Side-chain swaps in an antibody Fv against a Giardia ubiquitin-like protein

The target, a ubiquitin-like domain-containing protein from Giardia intestinalis: MLYILVKRDKDSYYLLVDPAERVDSICRILGRLIGNDPQDIQLLLNGQPIDADLGIFDLDLDEYSTVTYKLRTIVSHDAEMKPVYEYI

The starting antibody Fv: VH: QVQLKQSDAELVKPGASVKISCKASGYTDTDYRSHWVKQKPEQGLDWIGYIRTDNGVKKYNEKFKDKVTLTADKSSSTASMHLNSLTSEDSAVYFCKRFILAIRYWGQGTTLTVSS VL: DILMTQSHKFMSTSVGDRVSITCKASQDIYMAFAWYQQKPGRSPKVLIYSASIRATGVPDRFTGSGSGTDFTLTISNVQSEDLTDYFCQQYYRYPYTFGVGTKLELK

Structure prediction before any mutation:
């Protein structure tokens, strides 16, 4: 198990994660804490988006790593009725 | 595109010390660990250790803790490996490498030759 | 330390063949496992990470399988440029350790 700090603006969460899992497991844990659908959470490492399908071991994280997140929301629909998202 | 550029090959005498450097470019040098690997010709690889270029925290493979000192200069995005008291057993190619979002970037390697 | 064992230092094959290279970990490393290719005078190139995920730009003929302790790299339709060295690595626990390699040679 690995503790990671996940931050957005003034909000900070210390999450206990299993590094044998995929990044989407972090989204599930965080989503339960902040009340958001995990699919609406975009994690970032050093300002770069993290693919939720990546393995946590493959990020080479440690206790000094800083993970941030953004939340997506639907702002419109395109001509095929697919949602258009904005990240905040 | 990330590139890791290592210093040139070295030919040195036994008992000397040497510094091998690794400069990262094409990406903002941040909270990623810089790993080092030793490869002797026709042999396996040994993981030497890592250093974080942002805060200087490091970890050594026990096999190398008395041979190797890792340093980093954040302003130049450069990690360096210092090898002391060189012997012929230190003759090898030395690589730096980084994991950046699952991608493994390797330097070109630095050949160290310790000749009697 | 976790010992990574490649049982064959050399393997002979022909262009167009299918070959499998194996690596065994001395303890469970889950999927924290990679395959590398290395040509003479070059840096290692990752082929497979997370035991089975092909790295970007790696041809489909390279396939990784296994988990836990037993891992396999399969090369289908071997090309002449594939006749080089292959080694495994665990990144589950420090110190990270590597297999000694398997050299793939022309039969």
């Amino acid at each position: 198990m690995l503790y990671i700090l996940v931050k957005r603006d003034k909000d900070s969460y210390y999450l206990l994660v299993d590094p044998a899992e995929r990044v989407d497991s972090i989204c599930r844990i965080l989503g339960r804490l902040i009340g958001n659908d995990p699919q609406d959470i975009q994690l970032l490492l050093n300002g770069q988006p993290i693919d939720a399908d990546l393995g946590i071991f493959d990020l080479d994280l440690d206790e000094y790593s800083t993970v941030t997140y953004k939340l997506r929301t639907i702002v419109s629909h395109d001509a095929e009725m697919k949602p258009v998202y904005e990240y905040i | 595109q990330v590139q890791l550029k290592q210093s040139d090959a070295e030919l040195v005498k036994p008992g000397a010390s040497v510094k091998i450097s690794c400069k990262a470019s094409g990406y903002t040098d941040t909270d990623y660990r810089s790993h080092w690997v030793k490869q002797k010709p026709e042999q396996g690889l040994d993981w030497i250790g890592y250093i974080r270029t942002d805060n200087g925290v490091k970890k050594y493979n026990e096999k190398f803790k008395d041979k190797v000192t890792l340093t980093a200069d954040k302003s130049s995005s450069t990690a360096s490996m210092h090898l002391n008291s060189l012997t012929s057993e230190d003759s090898a190619v030395y690589f730096c490498k980084r994991f950046i979002l699952a991608i493994r970037y390797w330097g070109q390697g630095t050949t160290l030759t310790v000749s009697s | 330390d976790i010992l990574m064992t490649q049982s064959h230092k050399f393997m002979s094959t022909s262009v167009g063949d299918r070959v499998s290279i194996t690596c065994k970990a001395s303890q469970d490393i889950y999927m924290a496992f990679a395959w590398y290719q290395q040509k003479p005078g070059r840096s290692p190139k990752v082929l497979i990470y997370s035991a089975s995920i092909r790295a970007t730009g790696v041809p489909d003929r390279f396939t990784g399988s296994g988990s836990g302790t037993d891992f396999t790299l399969t090369i289908s339709n071997v090309q002449s440029e594939d006749l080089t060295d292959y080694f495994c690595q665990q990144y589950y626990r420090y110190p990270y350790t590597f297999g000694v390699g398997t050299k793939l040679e022309l039969k």

The site centred on a short helix, Phe57 to Leu59, and its flanking loops. Asp58, Asp60 and Asp62 made it acidic, while Leu45, Leu54, Phe57 and Tyr64 offered nonpolar surface. Antibody residues are marked VH or VL and numbered sequentially along each chain; unmarked residues are the target's. All structures and binding effects described here were predicted, not measured.

The first trial, VH Arg52→Ile, ranked lower than the starting design. The CDR-H2 arginine had formed a salt bridge with Asp62 and lain against Tyr64, hydrogen bonding to its backbone. Isoleucine made no lasting contact, and VH Val57 also lost Tyr64. A short, uncharged side chain apparently could not serve this acidic loop.

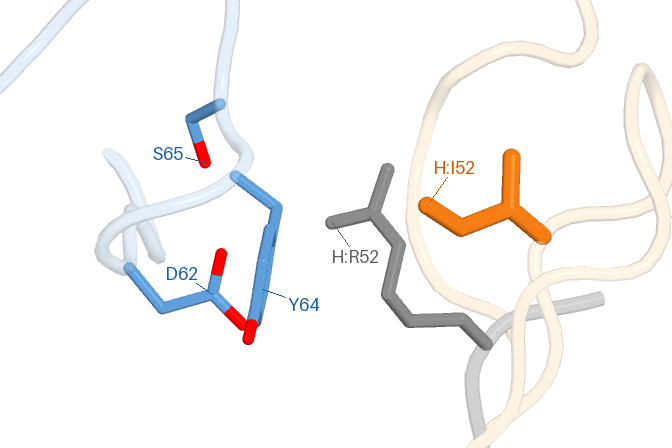
VH Arg52→Ile near Asp62, Tyr64 and Ser65, with the old side chain gray, the new one orange and target residues blue. Throughout, dashed lines are the polar contacts of just the one model drawn; some don't hold up in repeat predictions, and the text doesn't count them.

VH Thr30→Ile + VH Leu101→Phe + VH Arg104→Lys also ranked below the start. The isoleucine grazed Asn46, the phenylalanine in CDR-H3 added Gln48 to the existing Leu45 contact, and the lysine kept the salt bridge with Asp58. Nothing obvious was lost, so the contacts do not explain the drop.

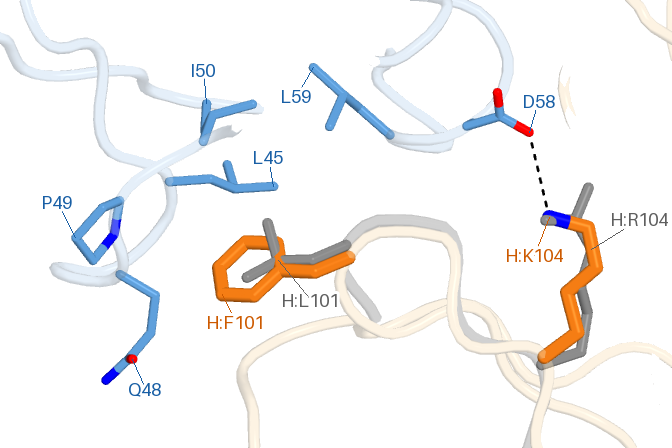
VH Leu101→Phe + VH Arg104→Lys, with Leu45, Gln48 and Asp58.

VH Arg33→Asn + VH Arg104→Asp + VL Tyr91→Lys was predicted to destabilize the complex severely. In CDR-H1, the asparagine touched Asp60 but lacked the arginine's salt bridges to Asp60 and Asp62. The new aspartate, now sharing the charge of Asp58, no longer engaged it. The lysine in CDR-L3 did pair with Asp58, but gave up the tyrosine's contact with Phe57. The backbone hydrogen bond from VH Ala102 to Asp58 went too, leaving several plausible causes.

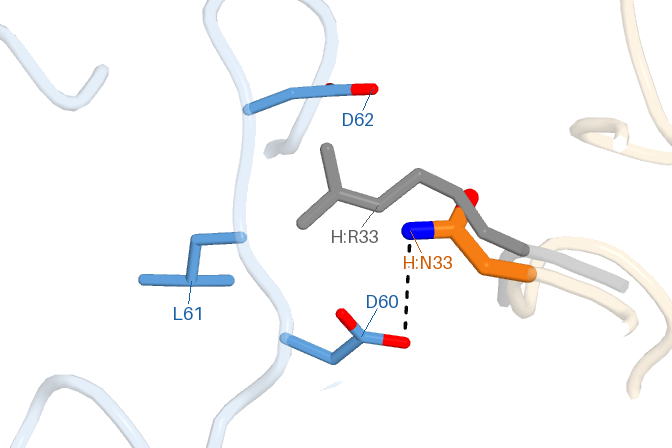
VH Arg33→Asn beside Asp60, Leu61 and Asp62.

On its own, VL Tyr91→His ranked worse. Like tyrosine, histidine lay against Phe57 and Asp58 and hydrogen bonded to the latter, and a few contacts even appeared elsewhere. The smaller ring may have fitted less well, but the contacts give no clear reason.

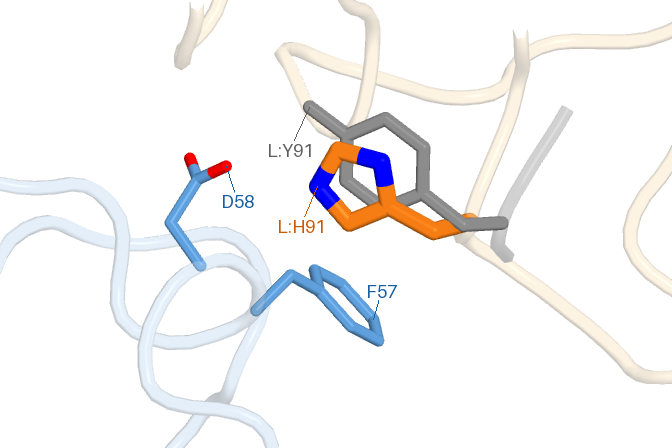
VL Tyr91→His with Phe57 and Asp58.

VL Tyr92→Leu ranked higher and became the running best. This CDR-L3 tyrosine had rested on Phe57, whereas the leucine settled against Pro19 and Ala20 on a separate loop. A branched aliphatic side chain plausibly suited those small nonpolar residues and widened the footprint.

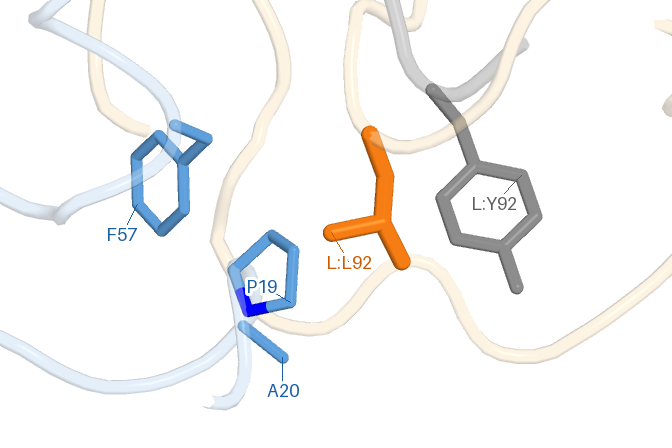
VL Tyr92→Leu among Pro19, Ala20 and Phe57.

Made on that design, VH Tyr32→Phe + VH Tyr50→Gln + VH Asn55→Arg ranked far lower. Without its hydroxyl, VH residue 32 lost both its hydrogen bond and its packing with Asn46. The glutamine gave up a faint contact with Asp62, while the arginine reached Tyr64. The lost hydrogen bond may have mattered, but it was not tested alone.

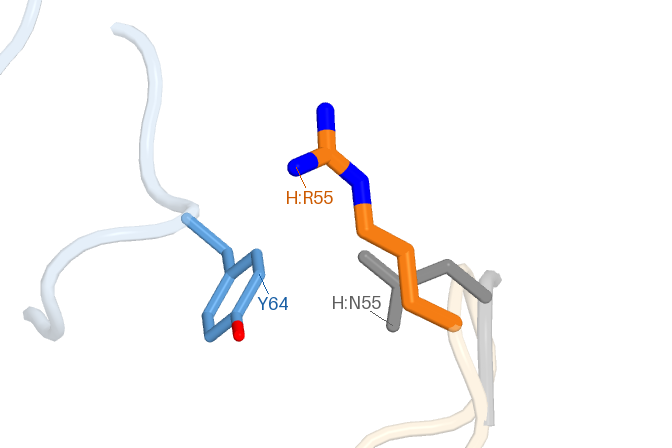
VH Asn55→Arg next to Tyr64.

VH Arg33→Asn + VH Ala102→Gly + VL Phe33→Val left the ranking about level. The asparagine again forfeited the salt bridges, but this time hydrogen bonded to both the side chain and backbone of Asp60. The glycine kept the backbone bond to Asp58, and VL residue 33 stayed off the target. Neutral hydrogen bonds may therefore partly replace charge at VH residue 33, although the other swaps could have masked a cost.

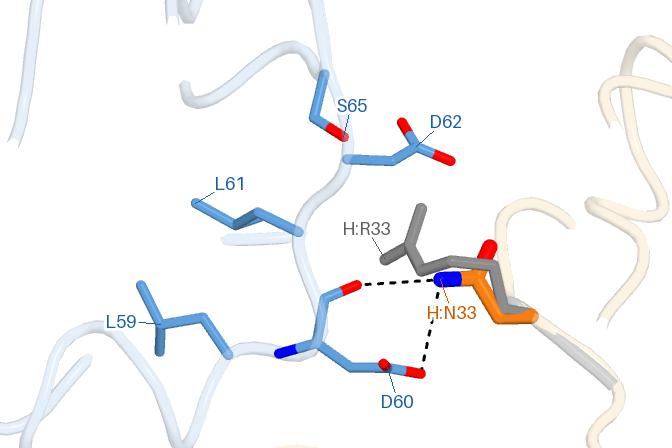
VH Arg33→Asn with Asp60, Leu61 and Asp62.

The single swap VL Tyr91→Phe was predicted to destabilize the complex. The ring still lay against Phe57 and Asp58, and only the hydrogen bond to Asp58 disappeared. Since histidine had kept that bond and also fared worse, the position seemed to need tyrosine's ring and hydroxyl together.

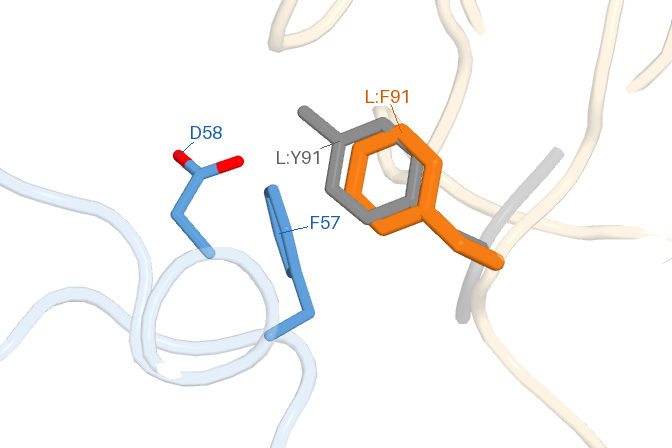
VL Tyr91→Phe against Phe57 and Asp58.

VH Tyr32→Phe + VL Tyr91→Gly + VL Tyr94→Trp ranked worse than the running best. The phenylalanine stayed on Asn46 without a hydrogen bond, and the tryptophan lost a marginal contact with Asp60. Glycine left only a trace of contact with Phe57 and none with Asp58, which also lost its backbone bond to VH Ala102. A looser hold on the helix was a likely contributor.

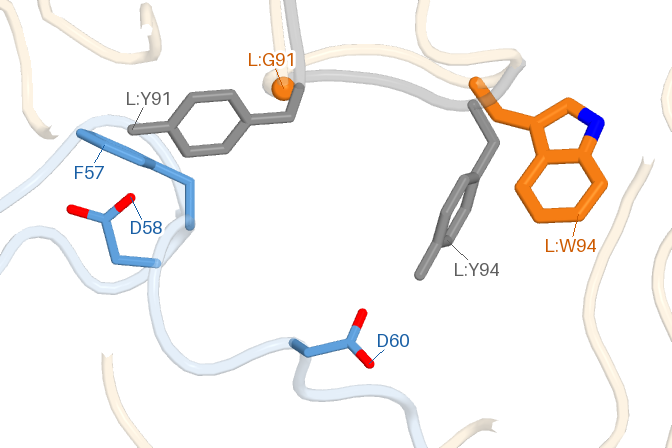
VL Tyr91→Gly + VL Tyr94→Trp near Phe57, Asp58 and Asp60.

A lower ranking also followed VH Asp31→Glu + VH Tyr32→Asp + VL Leu92→Val. The glutamate found the backbone of Thr66, but both CDR-H1 positions let go of Asn46. The shorter valine touched Phe57 instead of Pro19 and Ala20. Either loss could have counted, as could extra negative charge facing an acidic site.

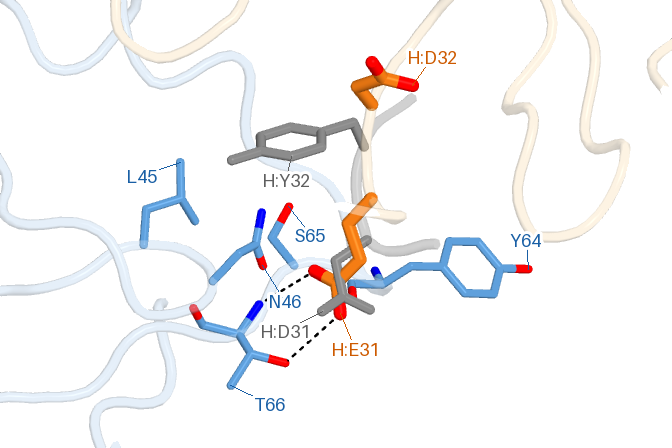
VH Asp31→Glu + VH Tyr32→Asp, with Asn46 and Thr66.

VH Phe99→Met + VL Ala32→Tyr + VL Tyr91→Val ranked much worse. The methionine added Asp58 to the Asp60 contact, and the new CDR-L1 tyrosine kept Phe57 while hydrogen bonding to the backbone of Pro19. The valine, however, only brushed Phe57 and lost Asp58, and VL Leu92 slipped off Ala20. The added contacts evidently did not make up for these losses.

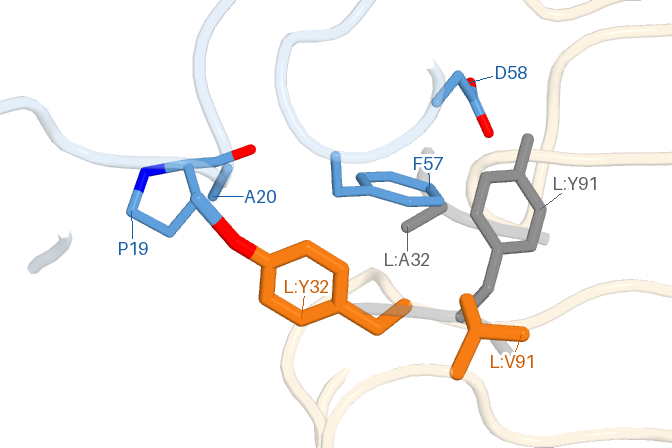
VL Ala32→Tyr + VL Tyr91→Val near Pro19, Phe57 and Asp58.

VH Phe99→Ile + VH Ile100→Gln + VH Leu101→Gln was predicted to stabilize the complex, and this CDR-H3 was carried forward. VH Ile99 kept the contact with Asp60, and VH Gln100 made no lasting contact. Where leucine had lain on Leu45 and Gln48, VH Gln101 hydrogen bonded to the backbone of Gln48 and Pro49 and nestled against Ile50 and Leu59. Glutamine can offer both a polar tip and a nonpolar stem, though the gain belongs to the swaps as a set. It came despite VH Arg104 losing its salt bridge with Asp58.

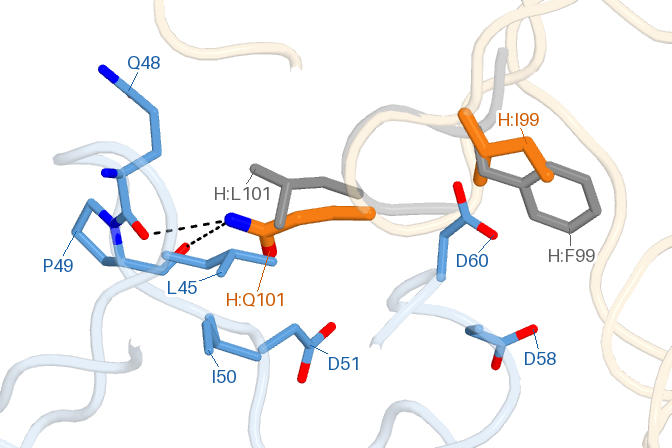
VH Leu101→Gln + VH Phe99→Ile, with Gln48, Pro49, Ile50 and Asp60.

Against this new running best, VH Ala102→Tyr + VL Tyr49→Arg + VL Tyr91→Phe ranked far lower. The framework arginine gained a salt bridge with Asp58. That same aspartate lost its hydrogen bonds to VL residue 91 and to the backbone of VH residue 102, whose bulky new ring lay on Leu54. An added charge seemed a poor substitute for those closely fitted bonds.

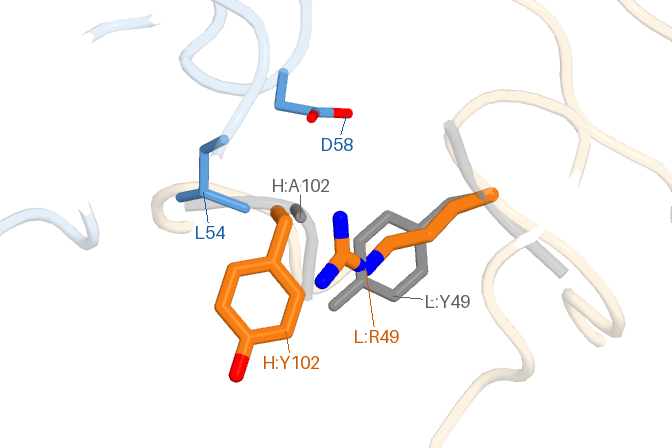
VH Ala102→Tyr + VL Tyr49→Arg beside Leu54 and Asp58.

VH Asp29→Phe + VH Ala102→Gly + VL Ile53→Arg ranked better and took over as the running best. VH residue 29 had no lasting target contact before or after, and the glycine preserved the backbone bond to Asp58. In CDR-L2, where isoleucine had not engaged the target, arginine formed a salt bridge with Asp51 and lay along Leu54. Elsewhere, VH Asp31 gained a hydrogen bond with Asn46 and VL Leu92 added Phe57. The new ion pair is an attractive explanation, but no trial isolated it.

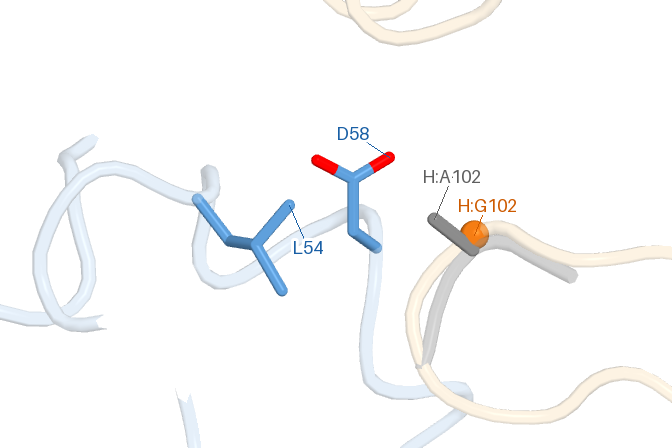
VH Ala102→Gly with Leu54 and Asp58.

Reverting one position, VH Gln101→Leu, made little difference to the ranking. Leucine gave up the hydrogen bonds to the target backbone but lay against Leu45 and Ile50, while VH Gln100 picked up a hydrogen bond to Gln48. The glutamine was retained, though nonpolar packing apparently served about as well here.

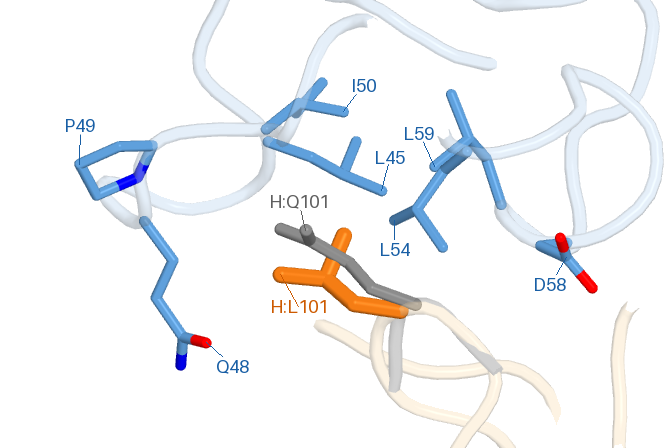
VH Gln101→Leu among Leu45, Gln48, Pro49 and Ile50.

VH Tyr50→Gly + VH Gln101→Ala + VL Leu92→Gln was predicted to destabilize the complex greatly. Glycine removed the hydrogen bond that VH Tyr50 by then made with Asp62. Alanine lost the contacts with Gln48, Pro49, Ile50 and Leu59, merely skimming Leu54 and Asp58. The glutamine kept Phe57 but left Pro19 and Ala20. Three separate patches had thinned at once, and their shares could not be separated.

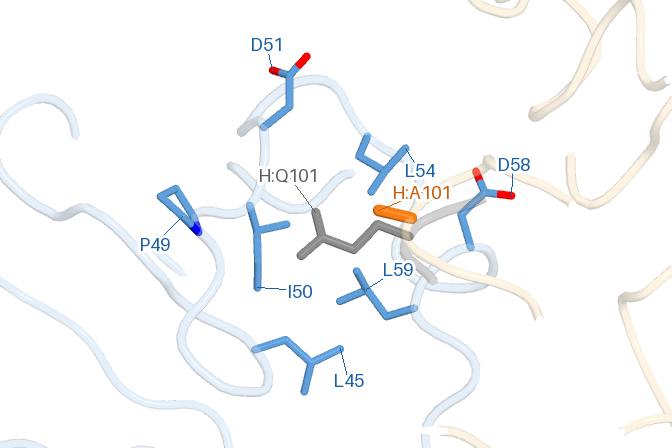
VH Gln101→Ala near Pro49, Ile50, Leu54, Asp58 and Leu59.

With VH His35→Asn + VH Tyr50→Thr + VH Gly102→Tyr, the design ranked far worse. The first two swaps removed hydrogen bonds to Asp60 and Asp62, respectively, and VH Arg52 lost both its Asp62 salt bridge and its Tyr64 contact. Tyrosine at VH residue 102 again failed to make the backbone bond to Asp58, which passed to VH Gln101. The ring may have crowded the helix while the shorter side chains fell short of the acidic loop.

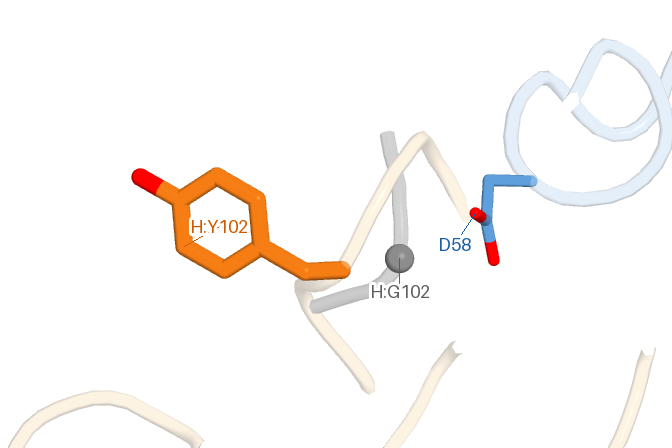
VH Gly102→Tyr next to Asp58.

VL Tyr49→Ile ranked about the same as the running best and was not kept. Both side chains made only glancing contact with Leu54 and Asp58, suggesting that this framework position contributed little directly.

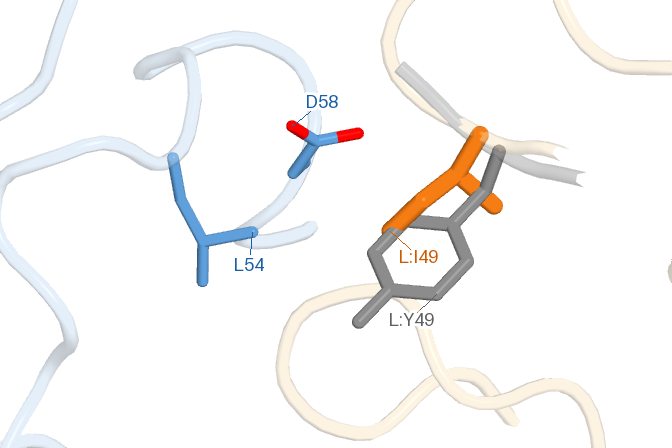
VL Tyr49→Ile beside Leu54 and Asp58.

The best design overall ranked far higher than the start and had a confidently predicted interface. It carried VH Asp29→Phe + VH Phe99→Ile + VH Ile100→Gln + VH Leu101→Gln + VH Ala102→Gly + VL Ile53→Arg + VL Tyr92→Leu.

Its sequence: VH: QVQLKQSDAELVKPGASVKISCKASGYTFTDYRSHWVKQKPEQGLDWIGYIRTDNGVKKYNEKFKDKVTLTADKSSSTASMHLNSLTSEDSAVYFCKRIQQGIRYWGQGTTLTVSS VL: DILMTQSHKFMSTSVGDRVSITCKASQDIYMAFAWYQQKPGRSPKVLIYSASRRATGVPDRFTGSGSGTDFTLTISNVQSEDLTDYFCQQYLRYPYTFGVGTKLELK

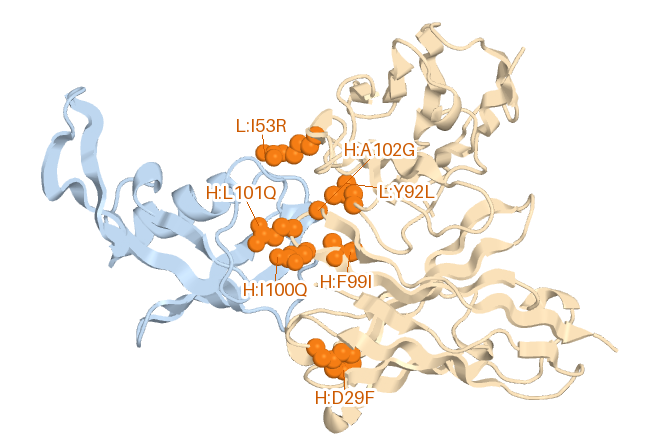
The final complex, with the target pale blue, the Fv pale orange and side chains that differ from the start as orange spheres.

The predictions favored a binder that met this target's aspartates with well-placed donors and covered the nonpolar patches beside them. At Phe57 and Asp58, that meant tyrosine at VL 91 and a small residue, glycine or alanine, at VH 102, whose backbone could bond to Asp58. At Asp60 and Asp62, it meant arginine at VH 52, supported by VH His35, VH Tyr50 and a hydrogen-bonding side chain at VH 33. Around the edges, they favored leucine at VL 92 for Pro19 and Ala20, glutamine or leucine at VH 101 for the loop around Ile50 and, less certainly, arginine at VL 53 for Asp51. They disfavored replacing VL Tyr91 or putting a short nonpolar residue at VH 52. On the weaker evidence of combined swaps, they also argued against a bulky ring at VH 102, shrinking VH 50 or VH 101, and adding acidic residues opposite this already acidic surface.